# Fitting a minibinder to an Hpt domain

The surface this binder covers is largely helical, a hydrophobic strip bordered by charged side chains. It belongs to the target, an Hpt domain protein from Marinomonas spartinae.

Target sequence: MSEIDQNALSSLITMLDKNMVNEVRLVFEQDCQEKMALLEFAWEQQDLATVAEICHALKSSSGNLALLSLSKDFEMLEKAARKAQTEHFPLPNNLNAIKAHVSRALNDLNVYFEQTH

Starting minibinder, 77 residues: SLYDLFAKKMDELIEIIANASGDPAALKKVARDAFRDFFDFRDKLPKGGDDPDFKRKINDVFFLFVDALINLSNSNQ

All structures and binding outcomes here are computed, with nothing measured in the lab. Binder helices 2 and 3 form the interface. Each variant edits the current lead, initially the starting design, and is compared with it.

## p.Phe35Met/p.Phe39Tyr

Problem: In binder helix 2, Phe35 touches target Leu16, Met20 and Val24, while Phe39 meets target Glu23. What do methionine and tyrosine do here?

Solution: The modelled interaction gets much weaker. Tyr39 adds hydrogen bonds to the target backbone, but Met35 retains only Leu16. Lost hydrophobic packing may outweigh the new bonds.

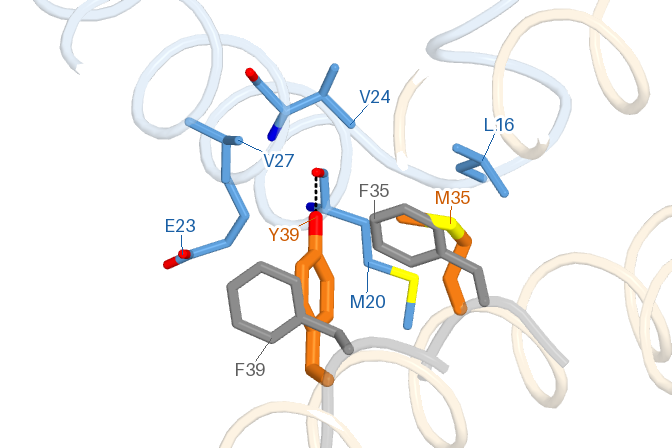
p.Phe35Met/p.Phe39Tyr near target Leu16, Met20, Glu23 and Val24, with old side chains gray, new ones orange and target residues blue. Each close-up shows one of several predicted models, with close polar atoms joined by dashes; some don't hold up in repeat predictions, and the text doesn't count them.

## p.Phe35Asn/p.Val66Leu

Problem: Binder Phe35 shares target Val24 with helix 3's Val66, which also touches target Asn64. How does a polar 35 with a larger 66 fare?

Solution: This is a far poorer predicted binder. Asn35 keeps only Met20, and Leu66 only Val24. An amide probably suits this greasy patch badly.

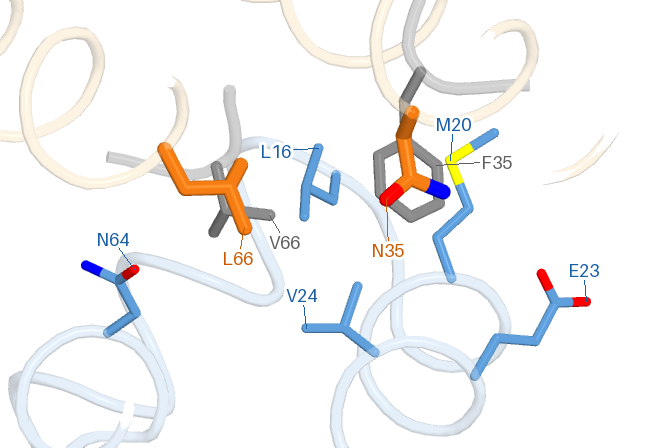
p.Phe35Asn/p.Val66Leu with target Leu16, Met20, Val24 and Asn64.

## p.Arg32Gln/p.Phe35Ile

Problem: Binder Arg32, in helix 2, lies against target Leu16 and Met20 and hydrogen-bonds to Leu16's backbone. What if it becomes glutamine, and neighboring Phe35 isoleucine?

Solution: The modelled interaction weakens. Gln32 keeps the backbone bond and adds one to target Asp17, but leaves Met20. Ile35 misses target Val24, suggesting that reach matters alongside hydrophobicity.

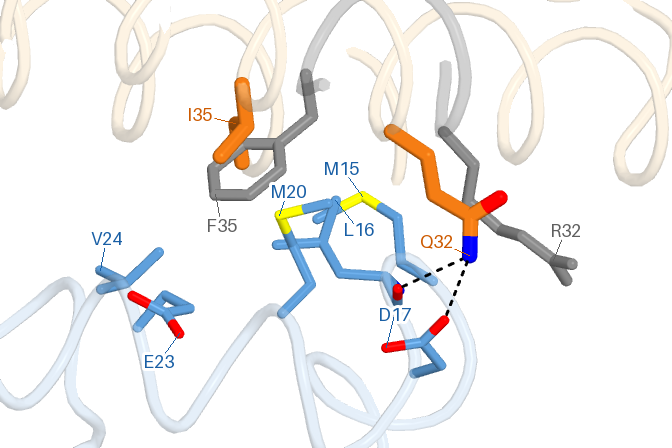
p.Arg32Gln/p.Phe35Ile with target Leu16, Asp17, Met20 and Val24.

## p.Asn59Ser/p.Leu69Ile

Problem: In binder helix 3, Asn59 hydrogen-bonds to target Asp31, and Leu69 touches target Met15. What follows from serine and isoleucine?

Solution: Predicted binding becomes much weaker. Both contacts persist, but the hydrogen bond disappears, perhaps because serine is too short.

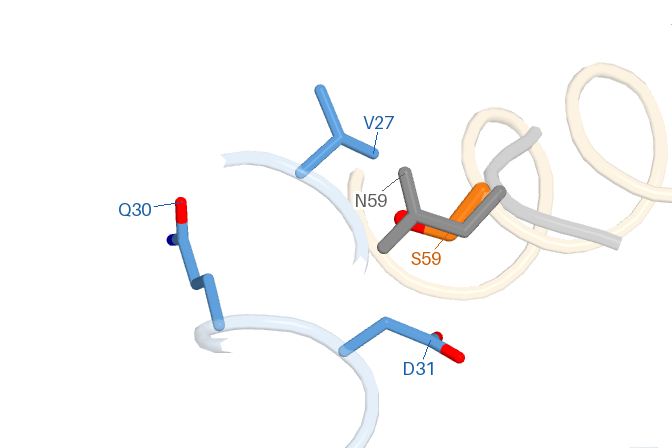
p.Asn59Ser near target Val27, Gln30 and Asp31.

## p.Asn59Lys/p.Ser73Val

Problem: Binder Asn59 bonds to acidic target Asp31, and helix 3's Ser73 meets target Met15. How do a positive charge and a hydrophobic group fare, respectively?

Solution: The variant is a much poorer predicted binder. Its placement on the target is too uncertain for contacts to explain why.

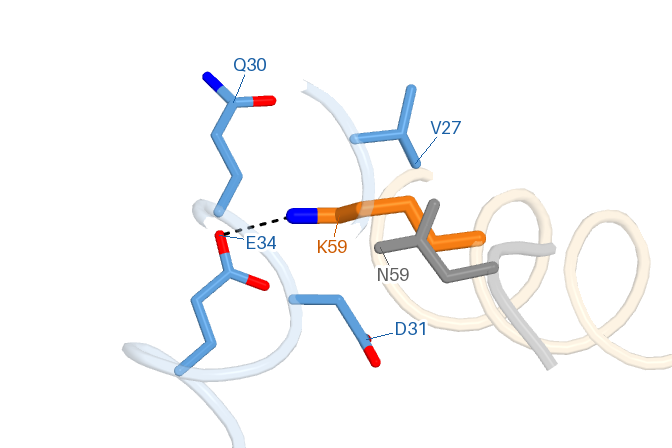
p.Asn59Lys near target Asp31 and Glu34.

## p.Arg32Gln/p.Ile70Arg

Problem: Binder Arg32 bonds to target Leu16's backbone, while Ile70, in helix 3, touches target Leu12 and Asn64. What happens when one arginine goes and another arrives?

Solution: The modelled interaction is about unchanged, so the lead stays. Gln32 preserves arginine's contacts. Arg70 loses Leu12, possibly offset by new helix 2 contacts with target Glu23 and Val27.

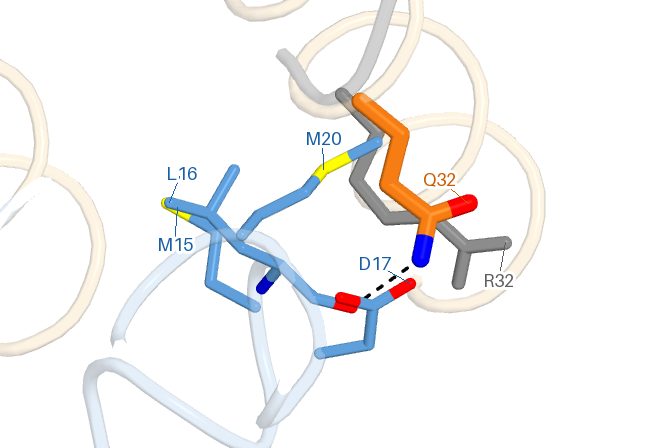
p.Arg32Gln near target Leu16 and Met20.

## p.Phe35Ala/p.Arg56His

Problem: Binder Phe35 covers the hydrophobic patch, and helix 3's Arg56 rests against target Lys35. What does shortening both do?

Solution: The modelled interaction gets far weaker. His56 shifts to target Leu38, and Ala35 only grazes target Leu16 and Met20, probably leaving a gap.

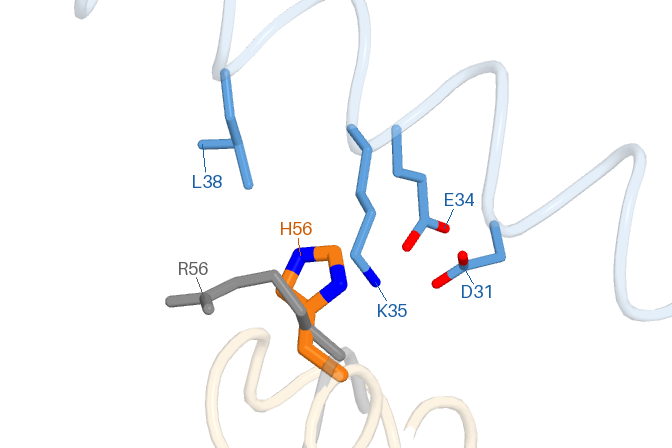
p.Arg56His near target Lys35 and Leu38.

## p.Phe35Met/p.Ile70Arg

Problem: Binder Phe35 reaches target Leu16, Met20 and Val24, and Ile70 reaches target Leu12 and Asn64. How do two flexible replacements compare?

Solution: They make a much poorer predicted binder. Arg70 hydrogen-bonds to Asn64 but leaves Leu12, and Met35 misses Val24. Since Arg70 was tolerated earlier, suspicion falls on Met35.

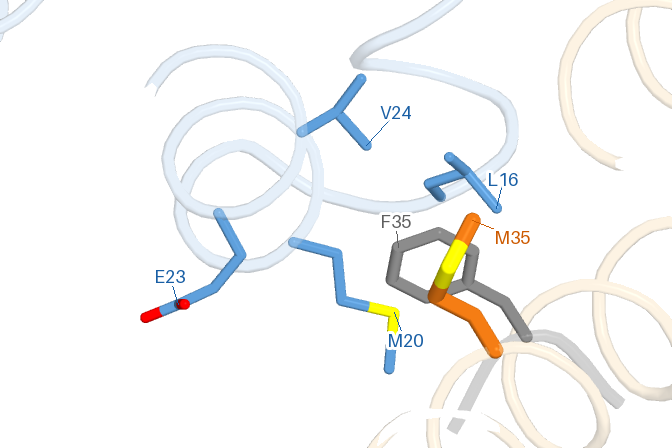
p.Phe35Met near target Leu16, Met20 and Val24.

## p.Arg32Gln/p.Phe39Tyr

Problem: Binder Arg32 touches target Leu16 and Met20, and Phe39 touches target Glu23. What do glutamine and tyrosine do together?

Solution: The modelled interaction gets stronger, and this becomes the current lead. Both positions keep their contacts, and binder Arg42 now meets target Val27. That addition may help, but neither edit can be credited alone.

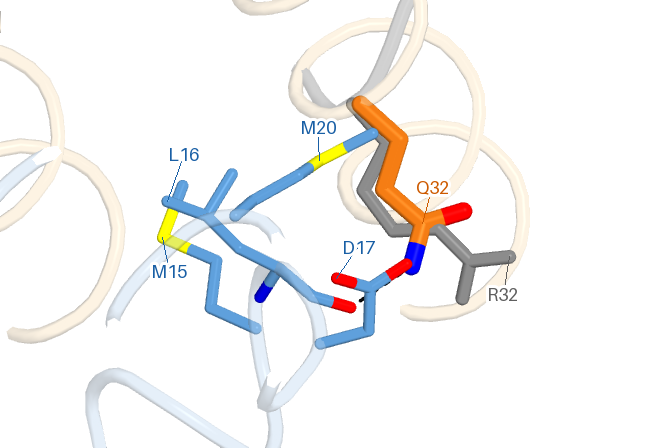
p.Arg32Gln near target Leu16, Asp17 and Met20.

## p.Ile58Met/p.Val61Thr

Problem: Binder Ile58 and Val61, in helix 3, make no lasting target contact. Does changing them matter?

Solution: This is a poorer predicted binder. Neither replacement engages the target, yet contacts shift elsewhere, and binder Arg36 loses its salt bridge to target Glu23. Altered packing within the binder may be responsible.

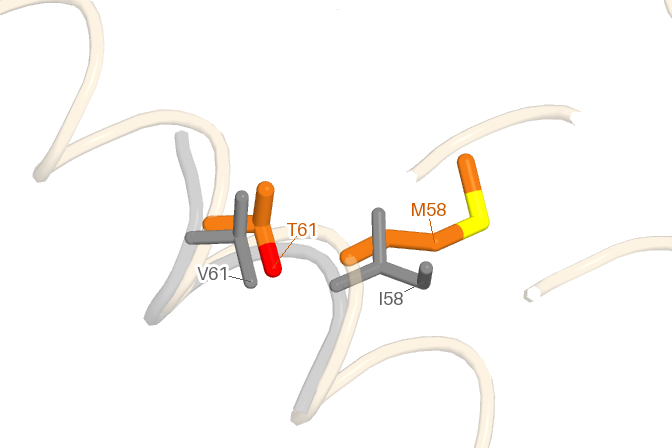
p.Ile58Met/p.Val61Thr, with no target residue close enough to draw.

## p.Phe41Asp/p.Ile70Arg

Problem: Binder Phe41, in helix 2, has no regular target partner, and Ile70 now touches only target Asn64. What does charging both positions do?

Solution: The modelled interaction weakens sharply, although Arg70 reaches target Leu12 and bonds to Asn64's backbone. Asp41 stays off the interface and may disturb the binder's fold.

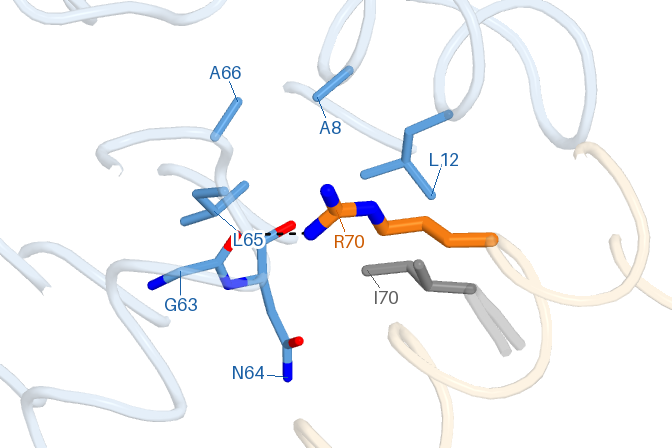
p.Ile70Arg near target Leu12 and Asn64.

## p.Phe35Met/p.Ser73Asn

Problem: Binder Phe35 still spans target Leu16, Met20 and Val24, and Ser73 meets target Met15. How do methionine and asparagine fare in this lead?

Solution: The result is a far poorer predicted binder. Asn73 gains a hydrogen bond to target Ser11, but Met35 again misses Val24, the likelier cause.

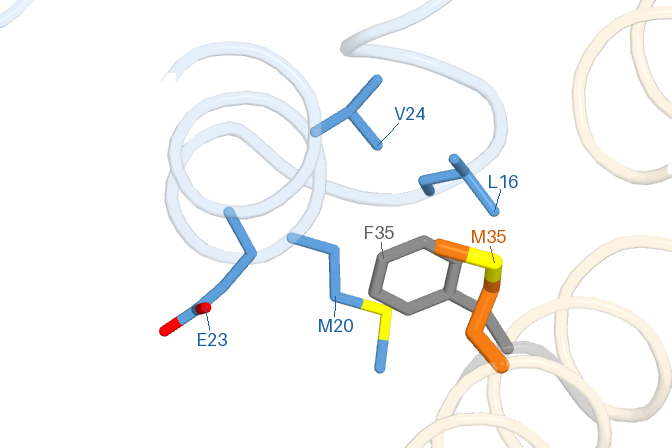
p.Phe35Met near target Leu16, Met20, Glu23 and Val24.

## p.Tyr39Arg/p.Phe63Gln

Problem: Binder Tyr39 meets target Glu23, while helix 3's Phe63 lies against target Val27, Phe28, Asp31 and Ser61. What if both rings give way to polar chains?

Solution: The modelled interaction gets weaker. Arg39 forms a salt bridge with Glu23 as binder Arg36 loses its own. Gln63 adds a hydrogen bond to target Asn64 but abandons Val27, Phe28 and Asp31, probably a poor trade.

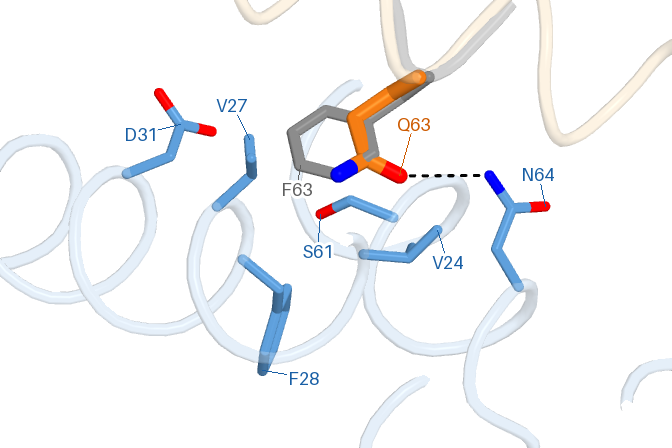
p.Phe63Gln near target Val27, Phe28, Asp31, Ser61 and Asn64.

## p.Leu27Phe/p.Arg42His

Problem: In binder helix 2, Leu27 has no stable target contact, and Arg42 touches target Val27. What do rings at both positions do?

Solution: This better predicted binder becomes the current lead. Phe27 brushes target Met15, His42 keeps Val27, and binder Gln32 gains a hydrogen bond to Met15's backbone. Helix 2 may sit more snugly, though the edits' contributions cannot be separated.

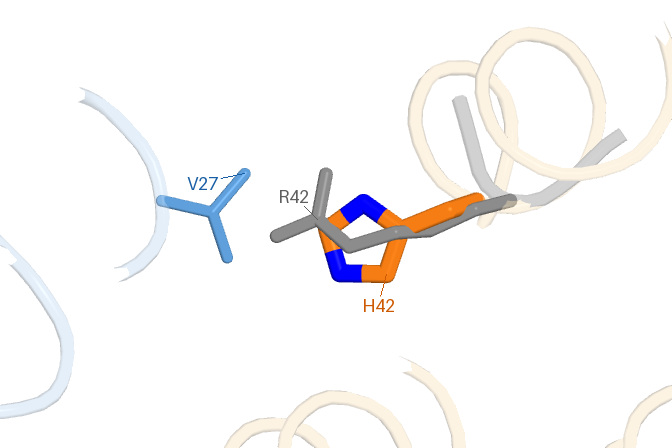
p.Arg42His beside target Val27.

## p.Asp43Gln/p.Leu64Asp

Problem: Binder Asp43, in helix 2, and Leu64, in helix 3, lack steady target partners. What does moving a negative charge between them do?

Solution: Predicted binding hardly changes, and the lead stays. Gln43 only skims target Val27 and Asp64 finds no partner, which may explain the indifference.

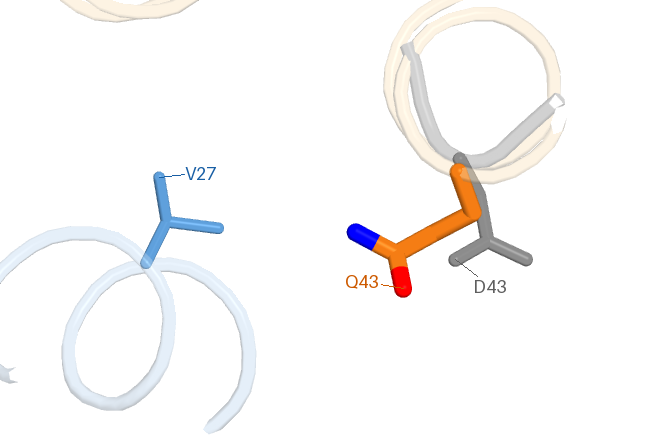
p.Asp43Gln beside target Val27.

## p.Ile70Arg/p.Ser73Asn

Problem: Binder Ile70 touches target Leu12 and Asn64, and Ser73 touches target Met15. How do arginine and asparagine fare together?

Solution: The modelled interaction stays about level, leaving the lead in place. These contacts survive, and Arg70 adds a hydrogen bond to Asn64. This tolerance suggests that Asp41 and Met35 caused the earlier losses alongside these edits.

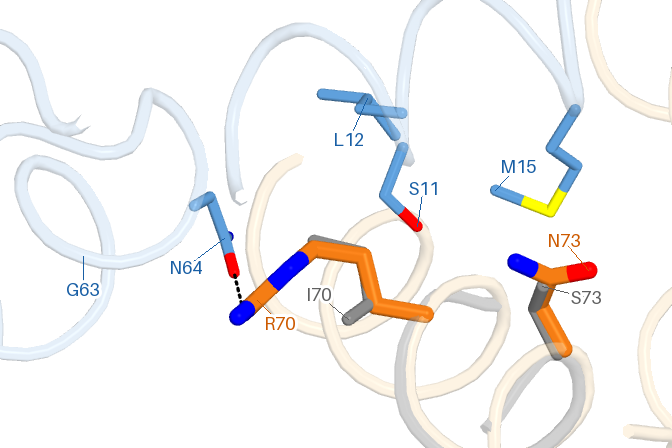
p.Ile70Arg/p.Ser73Asn with target Leu12, Met15 and Asn64.

## What the target wants

The best design carries p.Leu27Phe/p.Arg32Gln/p.Phe39Tyr/p.Arg42His and is a far better predicted binder than the start, with a confidently modelled interface.

Final sequence: SLYDLFAKKMDELIEIIANASGDPAAFKKVAQDAFRDFYDFHDKLPKGGDDPDFKRKINDVFFLFVDALINLSNSNQ

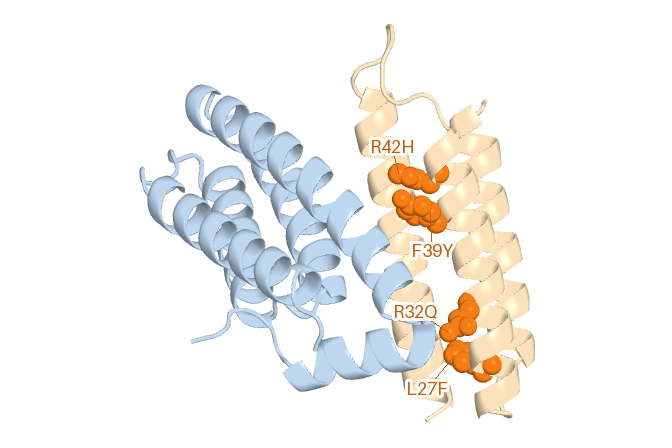
The final complex, with the target pale blue, the binder pale orange and side chains that differ from the start as orange spheres.

The predictions favor phenylalanine at binder position 35, covering target Leu16, Met20 and Val24. Every variant replacing it loses the Val24 contact and fares worse, though each carries another edit. More tentatively, they favor binder Phe63 against target Val27 and Phe28, and binder Asn59 hydrogen-bonded to target Asp31.

Around that center, the favored binder has Gln32 bonding to the target backbone, Tyr39 beside target Glu23, His42 on target Val27 and Phe27 near target Met15. Binder positions 70 and 73 tolerate polar side chains.

The predictions argue against trading aromatic packing for extra hydrogen bonds, and against assuming that binder residues off the interface, such as Phe41, Ile58 and Val61, are free to change.